# Side-chain swaps in a minibinder against ribosomal protein bS20

The target is small ribosomal subunit protein bS20, from bacteria.

Target sequence: MATKFSSAEKRHKQDEKRRVQNKKVKSSVRTAAKRVVVAAHAKDKDLAESTLKDMIKQIDTAARKGIIKKNAAARKKSRMQRLVNVLGA

Starting binder sequence: SAEAALERLEFIRDAFVLDVEFFREDYESSEHPSEDAKKLLEDLFEARDKLVKTVAEIREEVDSQ

The two are predicted to dock like this:
């Protein structure tokens, strides 16, 4: 009884910890992407480029870890890159 | 000015499109998505498409002035 509950409780706790960490990573990527949008609309080319670099680094890491699907990561990078590219025209 | 107001609206559009993309990702990665979440996602896609179209129409009108 105690061993089964103890093992099930430990596995549940580890699963919940993983869920929370993955949510934090997704939230960090979301914040990084929002910074790109803000910088692009402020017409601050240097900030837009630096925030884009940071977002790409974070989303690529998340995709390698399987936290964000690779196709979803590719779509987000492409969209943010296009926003920044308008500043270069 | 009309241009300044439109630029703010274009920012709102881009922020909303991004938020819809993140909701889509959360929905697609859910093991047991609810019917309410599915309906919400469908409504968000429709709202996004309408917002994009409306903002484009307003931009065209402002540019024609």
């Amino acid at each position: 009884m105690a061993t089964k509950f103890s093992s099930a409780e430990k596995r549940h706790k580890q699963d919940e910890k993983r869920r929370v960490q993955n949510k934090k990573v997704k939230s960090s990527v979301r914040t990084a992407a929002k910074r790109v949008v803000v910088a692009a609309h402020a017409k601050d080319k240097d900030l837009a480029e630096s925030t884009l670099k940071d977002m790409i680094k974070q989303i690529d890491t998340a995709a390698r870890k399987g936290i964000i699907k690779k196709n979803a990561a590719a779509r987000k990078k492409s969209r943010m890159q296009r926003l920044v590219n308008v500043l270069g025209a | 000015s009309a241009e300044a107001a439109l630029e703010r609206l274009e920012f709102i559009r881009d922020a909303f499109v991004l938020d819809v993309e993140f909701f889509r990702e959360d929905y697609e990665s859910s093991e047991h998505p609810s019917e309410d979440a599915k309906k919400l996602l469908e409504d968000l896609f429709e709202a996004r498409d309408k917002l994009v179209k409306t903002v484009a129409e307003i931009r065209e009108e402002v540019d024609s002035q």

Every structure and every change in binding described here comes from prediction, and none has been measured.

## 1. F22Y

The predicted affinity of the F22Y variant, set against the starting design, comes out far behind. F22, on the binder's first helix, rests against target residues V29, R30, A33 and K76. Tyrosine adds only a hydroxyl, yet the variant has no reliable bound arrangement. One possible reason is that this site cannot accommodate a polar group at the tip of the ring.

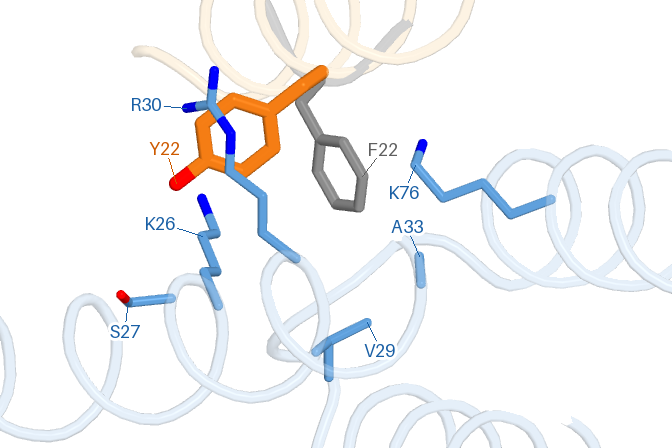
F22Y is laid onto the earlier design's pose near target V29, R30, A33 and K76, with the old side chain gray, the new one orange and target residues blue. Only one of the repeated predictions is pictured each time, with dashes for its possible hydrogen bonds; some don't hold up in repeat predictions, and the text doesn't count them.

## 2. D19T

Swap in D19T and the design ends up a much weaker binder in the prediction. Binder D19, also on the first helix, forms salt bridges with target R30 and K34. Threonine is uncharged and branches close to the backbone, which suits helices poorly. Either could matter, but the modelled complex is too uncertain to show what T19 does.

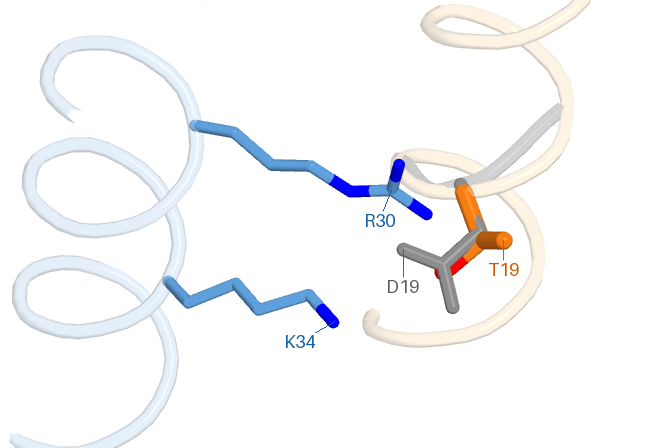
D19T is overlaid on the earlier design's pose beside target R30 and K34.

## 3. D19N

For D19N, the computed binding verdict is strongly unfavorable. Asparagine keeps roughly the shape of aspartate while removing its charge, and again the binder finds no dependable placement. Taken with D19T, this suggests that the starting design relies on a negative charge facing target R30 and K34.

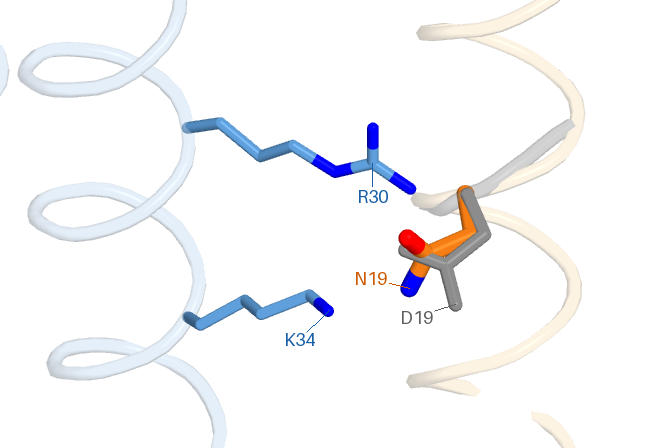
D19N is overlaid on the earlier design's pose beside target R30 and K34.

## 4. F11Y

Against the starting design, F11Y likely ties on predicted binding. Binder F11 lies on the first helix against target V37, V38 and H41, and tyrosine touches the same residues. The ring seems to do the work, with the hydroxyl tolerated but adding nothing. F11 stays.

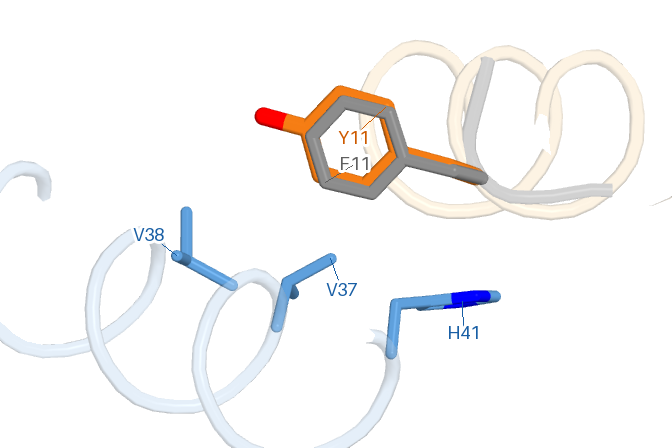
F11Y is shown with target V37, V38 and H41.

## 5. L18E and E21Q

If L18E and E21Q are made together, binding is expected to be far poorer. On the binder's first helix, L18 nestles against target A33 and K34, while binder E21 pairs with target R75. One swap puts a charge into a nonpolar contact, and the other removes the charge from a salt bridge. No trustworthy complex emerges, and the two effects cannot be separated.

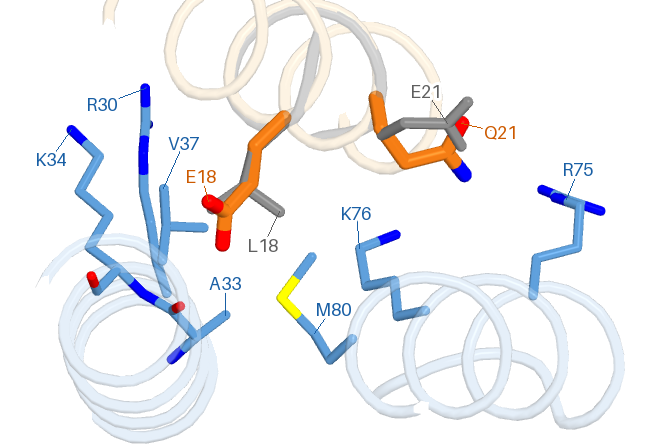
L18E and E21Q are laid onto the earlier design's pose near target A33, K34, R75 and K76.

## 6. L18R

For the L18R variant, computed affinity falls steeply relative to the starting design. Its bound position is unresolved, so the explanation rests on the old contacts. Leucine offers a compact hydrocarbon surface to target A33 and K34. Arginine is longer and brings positive charge next to that lysine, which probably makes it a poor fit.

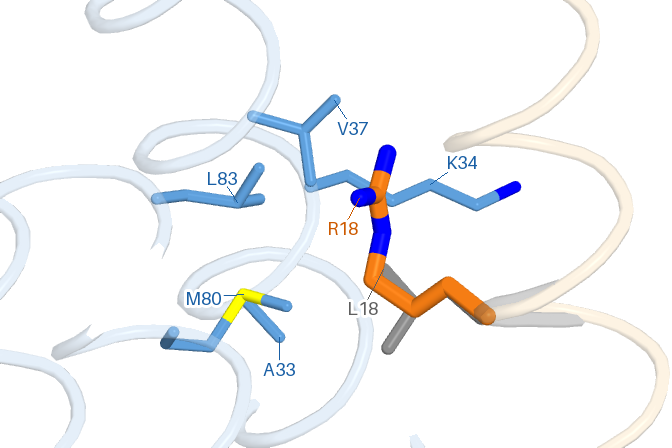
L18R is placed on the earlier design's pose among target A33, K34, V37, M80 and L83.

## 7. F22W

The modelled affinity of the F22W variant comes out about even with the starting design. Tryptophan keeps the contacts with target V29, R30 and K76, and trades A33 for I68. The site evidently has room for a larger ring, so tyrosine's trouble is more plausibly its hydroxyl than its bulk. F22 is retained.

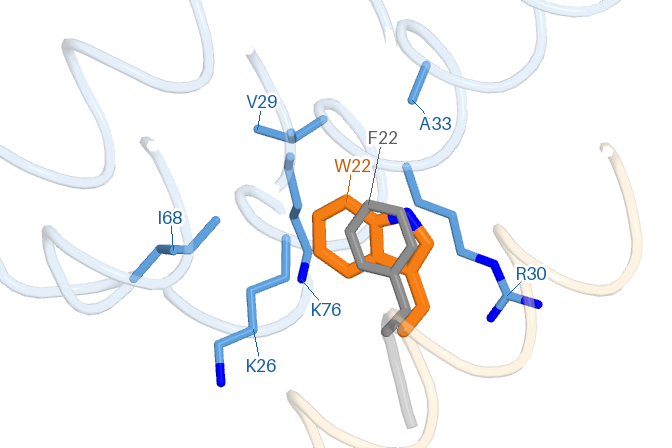
F22W is shown with target V29, R30, A33, I68 and K76.

## 8. E21D

Swap in E21D and the design is predicted to be a stronger binder. Binder E21 forms a salt bridge with target R75. Aspartate keeps it, adds one with target K76 and also lies against that lysine. Being one carbon shorter apparently puts the same charge where both basic side chains can reach it. E21D is carried forward in the best design so far.

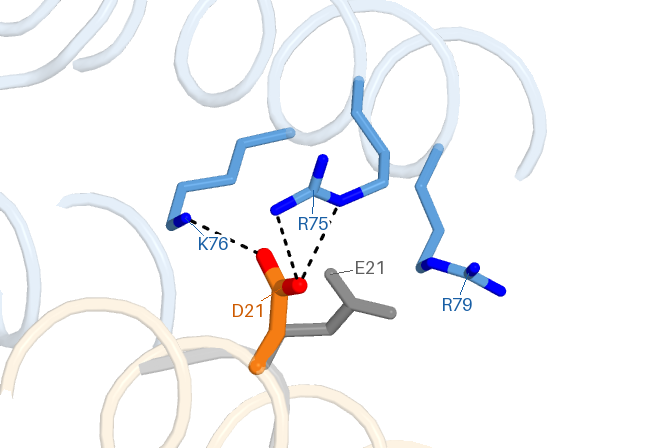
E21D is shown with target R75, K76 and R79.

## 9. L18A and E25A

For L18A with E25A, the predicted verdict is strongly unfavorable. In the best design so far, binder L18 meets the target around A33 and K34, and binder E25, further along the first helix, leans on target I68. Alanine cuts each side chain to a methyl group, and the binder no longer docks convincingly. Lost packing is a reasonable guess, though neither swap can be blamed alone.

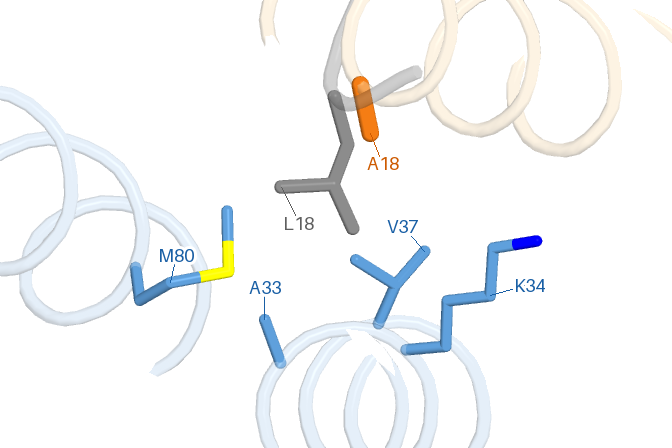
L18A is laid onto the earlier design's pose near target A33, K34, V37 and M80.

## 10. E25S

Against the best design so far, E25S likely loses on binding, by a wide predicted margin. Serine lacks both the charge of binder E25 and the length with which it reaches target I68. The variant has no credible bound structure, so any replacement contacts are unknown. With its present neighbors, position 25 seems unable to spare the glutamate.

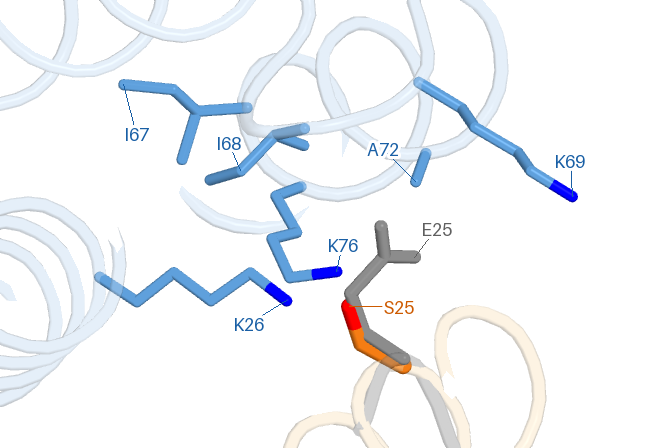
E25S is overlaid on the earlier design's pose near target I68, A72 and K76.

## 11. R24E and S29D

If R24E and S29D are made, binding to the target is expected to be better. Both sit on the binder's first helix. R24 holds a positive charge close to target R75, and glutamate turns that likely repulsion into a salt bridge. At position 29, a hydrogen bond to target K26 also becomes a salt bridge.

Elsewhere, binder D19 loses its bridge to target K34, binder F22 leaves target A33, and R48 on the binder's second helix approaches the similarly charged target R79. Better charge matching presumably outweighs these costs, though the share due to each swap is unknown. Both are carried forward alongside E21D.

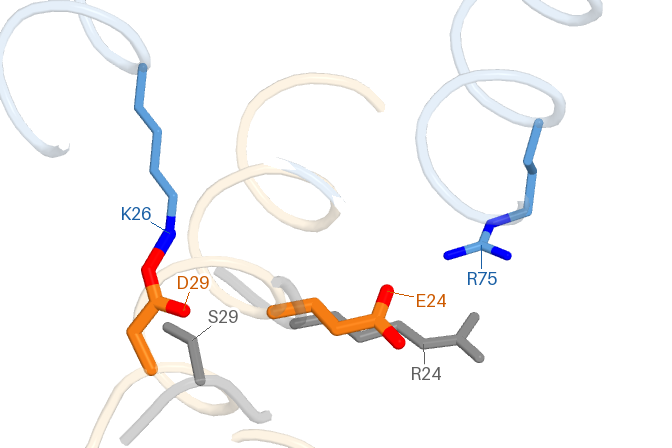
R24E and S29D are shown with target K26 and R75.

## 12. F11V

For the F11V variant, predicted affinity falls relative to the best design so far. Phenylalanine spans target V37, V38 and H41, whereas valine reaches only H41. Binder D14 now touches target V37, binder D19 regains target K34, and binder R48 is no longer close to target R79, but these shifts do not compensate. Together with F11Y, this points to a need for a broad ring over this patch.

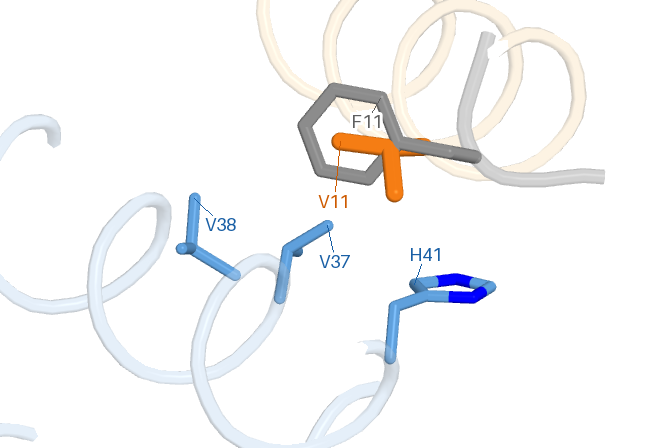
F11V is shown with target V37, V38 and H41.

## 13. D19T and E25D

The computed affinity of the variant with D19T and E25D comes out behind the best design so far. Binder D19 bridges to target R30, while threonine makes no lasting contact. At binder position 25, aspartate gives up packing against target I68 and K76, keeps the salt bridge to K76 and adds one to R75. Binder F22 also regains target A33. The earlier D19T result makes that swap the natural suspect, but E25D is not tested alone.

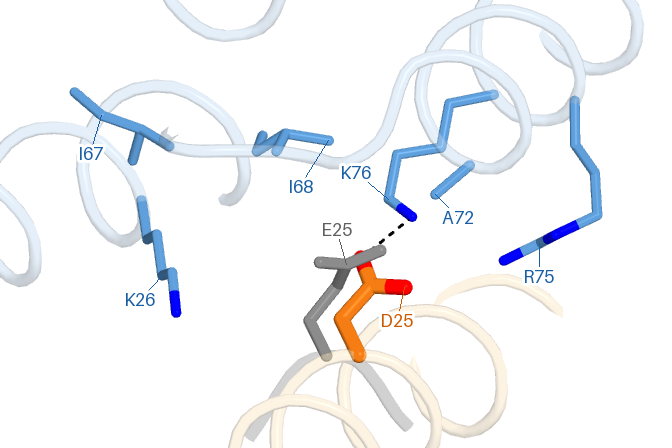
E25D is shown with target I68, R75 and K76.

## 14. E25S

Swap E25S into the best design so far and it ends up a stronger binder in the prediction. Binder E25 lies against target I68 and K76 and forms a salt bridge with the latter. Serine instead hydrogen-bonds to target R75 and K76, and binder E28 gains a backbone hydrogen bond with target K69.

This same swap fares very badly in variant 10, before R24E and S29D are present. Those added acids may hold this end of the helix in place, making the charge at 25 dispensable. The effect of a swap depends on the sequence around it. E25S is carried forward.

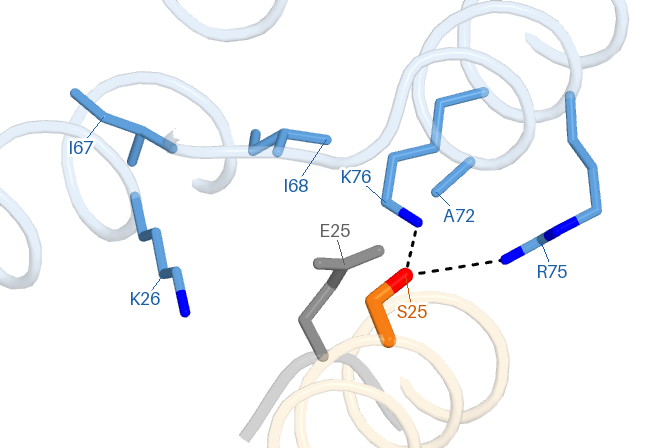
E25S is shown with target I68, A72, R75 and K76.

## 15. D29Q

Against the best design so far, D29Q likely ties on modelled binding. Glutamine gives up the salt bridge with target K26, but hydrogen-bonds to the backbone of target I67 and settles against I68 and K69. Binder D26 takes over the pairing with target K26, while binder S25 loses its bond to target R75. Gains and losses appear to cancel, and D29 stays.

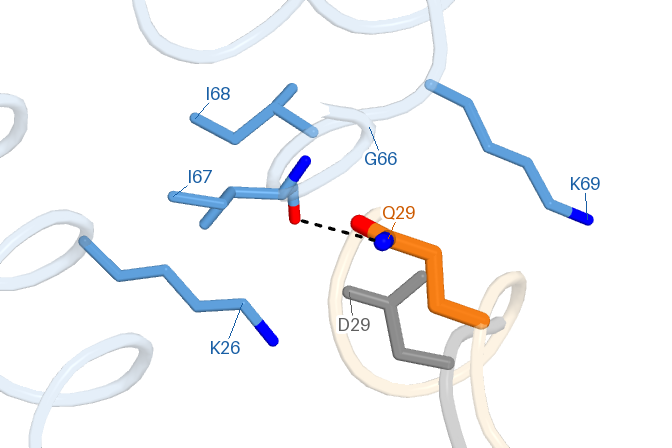
D29Q is shown with target K26, I67, I68 and K69.

## 16. D14A

If D14A is made, binding is predicted to be much poorer than in the best design so far. D14, on the binder's first helix, hydrogen-bonds to target H41. An alanine side chain cannot do so and only grazes target V37. Binder S25 also loses its bond to target R75. The size of the drop suggests that the polar contact with target H41 is an important anchor.

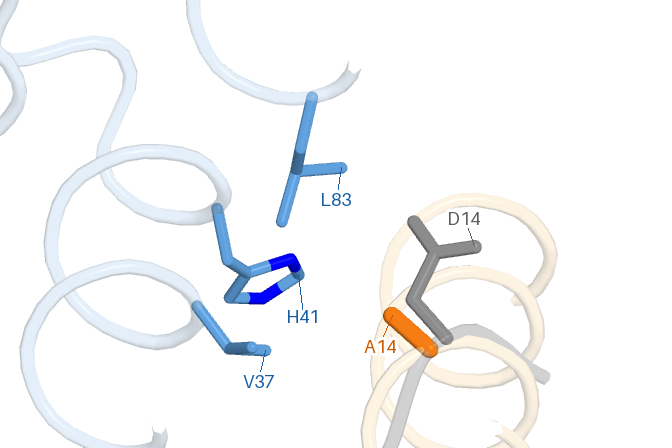
D14A is shown with target V37, H41 and L83.

## 17. F22R

For the F22R variant, expected affinity falls sharply relative to the best design so far. Binder F22 sits against target V29, R30 and K76. Arginine keeps only the R30 contact, placing one positive charge beside another.

Binder D21 also loses its bridge to target R75, and binder S25 its bonds to target R75 and K76. A salt bridge from binder E7 to target K43 and a contact from binder D14 to target V37 do not make up the difference. Lost aromatic packing and repulsion probably unsettle the neighboring polar contacts.

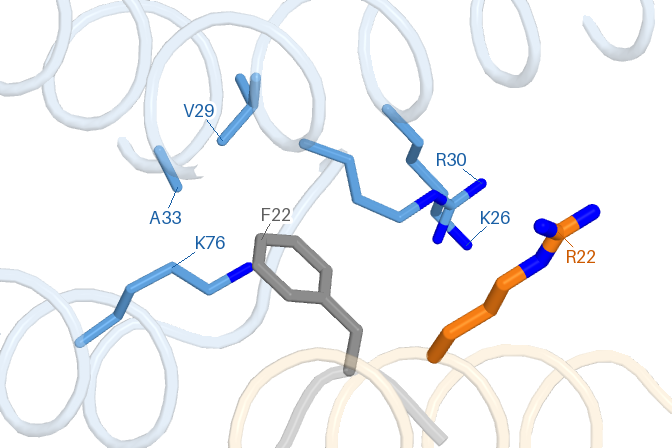
F22R is shown with target V29, R30, A33 and K76.

## The best design overall

Variant 14, carrying E21D, R24E, E25S and S29D, ranks highest. It is predicted to bind far better than the starting design, and its interface is modelled with confidence.

Final binder sequence: SAEAALERLEFIRDAFVLDVDFFESDYEDSEHPSEDAKKLLEDLFEARDKLVKTVAEIREEVDSQ

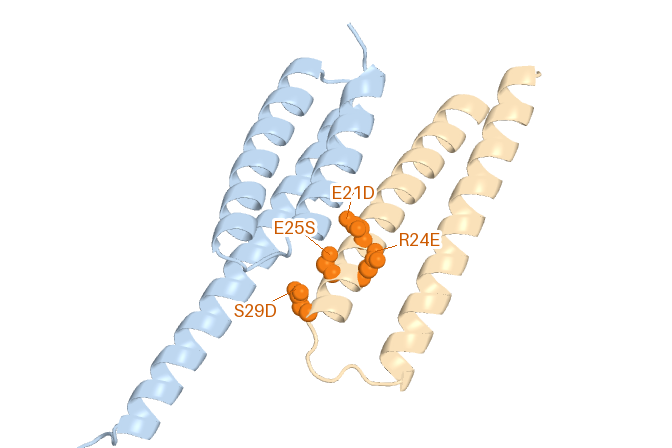
The whole final complex is shown with the target pale blue, the binder pale orange and the side chains that differ from the start as orange spheres.

## What this target wants from a binder

The predictions favor a helix with a nonpolar stripe at binder positions 11, 18 and 22. Position 11 does best with phenylalanine or tyrosine over target V37, V38 and H41. Position 18 suits leucine against target A33 and K34. Position 22 takes phenylalanine or tryptophan against target V29, R30 and K76.

Around that stripe, they favor acidic and hydrogen-bonding side chains. Binder D14 bonds to target H41, and in the final model the short acid at binder position 21 engages target R75, K76 and R79. Binder E24 and D29 help as a pair, facing target R75 and K26, although glutamine serves about equally well at 29. Serine at 25 is favored only in the design that already has E24 and D29. Binder D19 is worth keeping because every variant that replaces it fares worse, even though it is not among the final model's contacts.

The predictions argue against arginine at binder positions 18 or 22, tyrosine at 22, valine at 11 and alanine at 14. Glutamate and alanine at 18 also look risky, though each appears only alongside another swap. On this lysine- and arginine-rich surface, the favored designs keep their large nonpolar contacts and place acids within reach of the target's positive charges.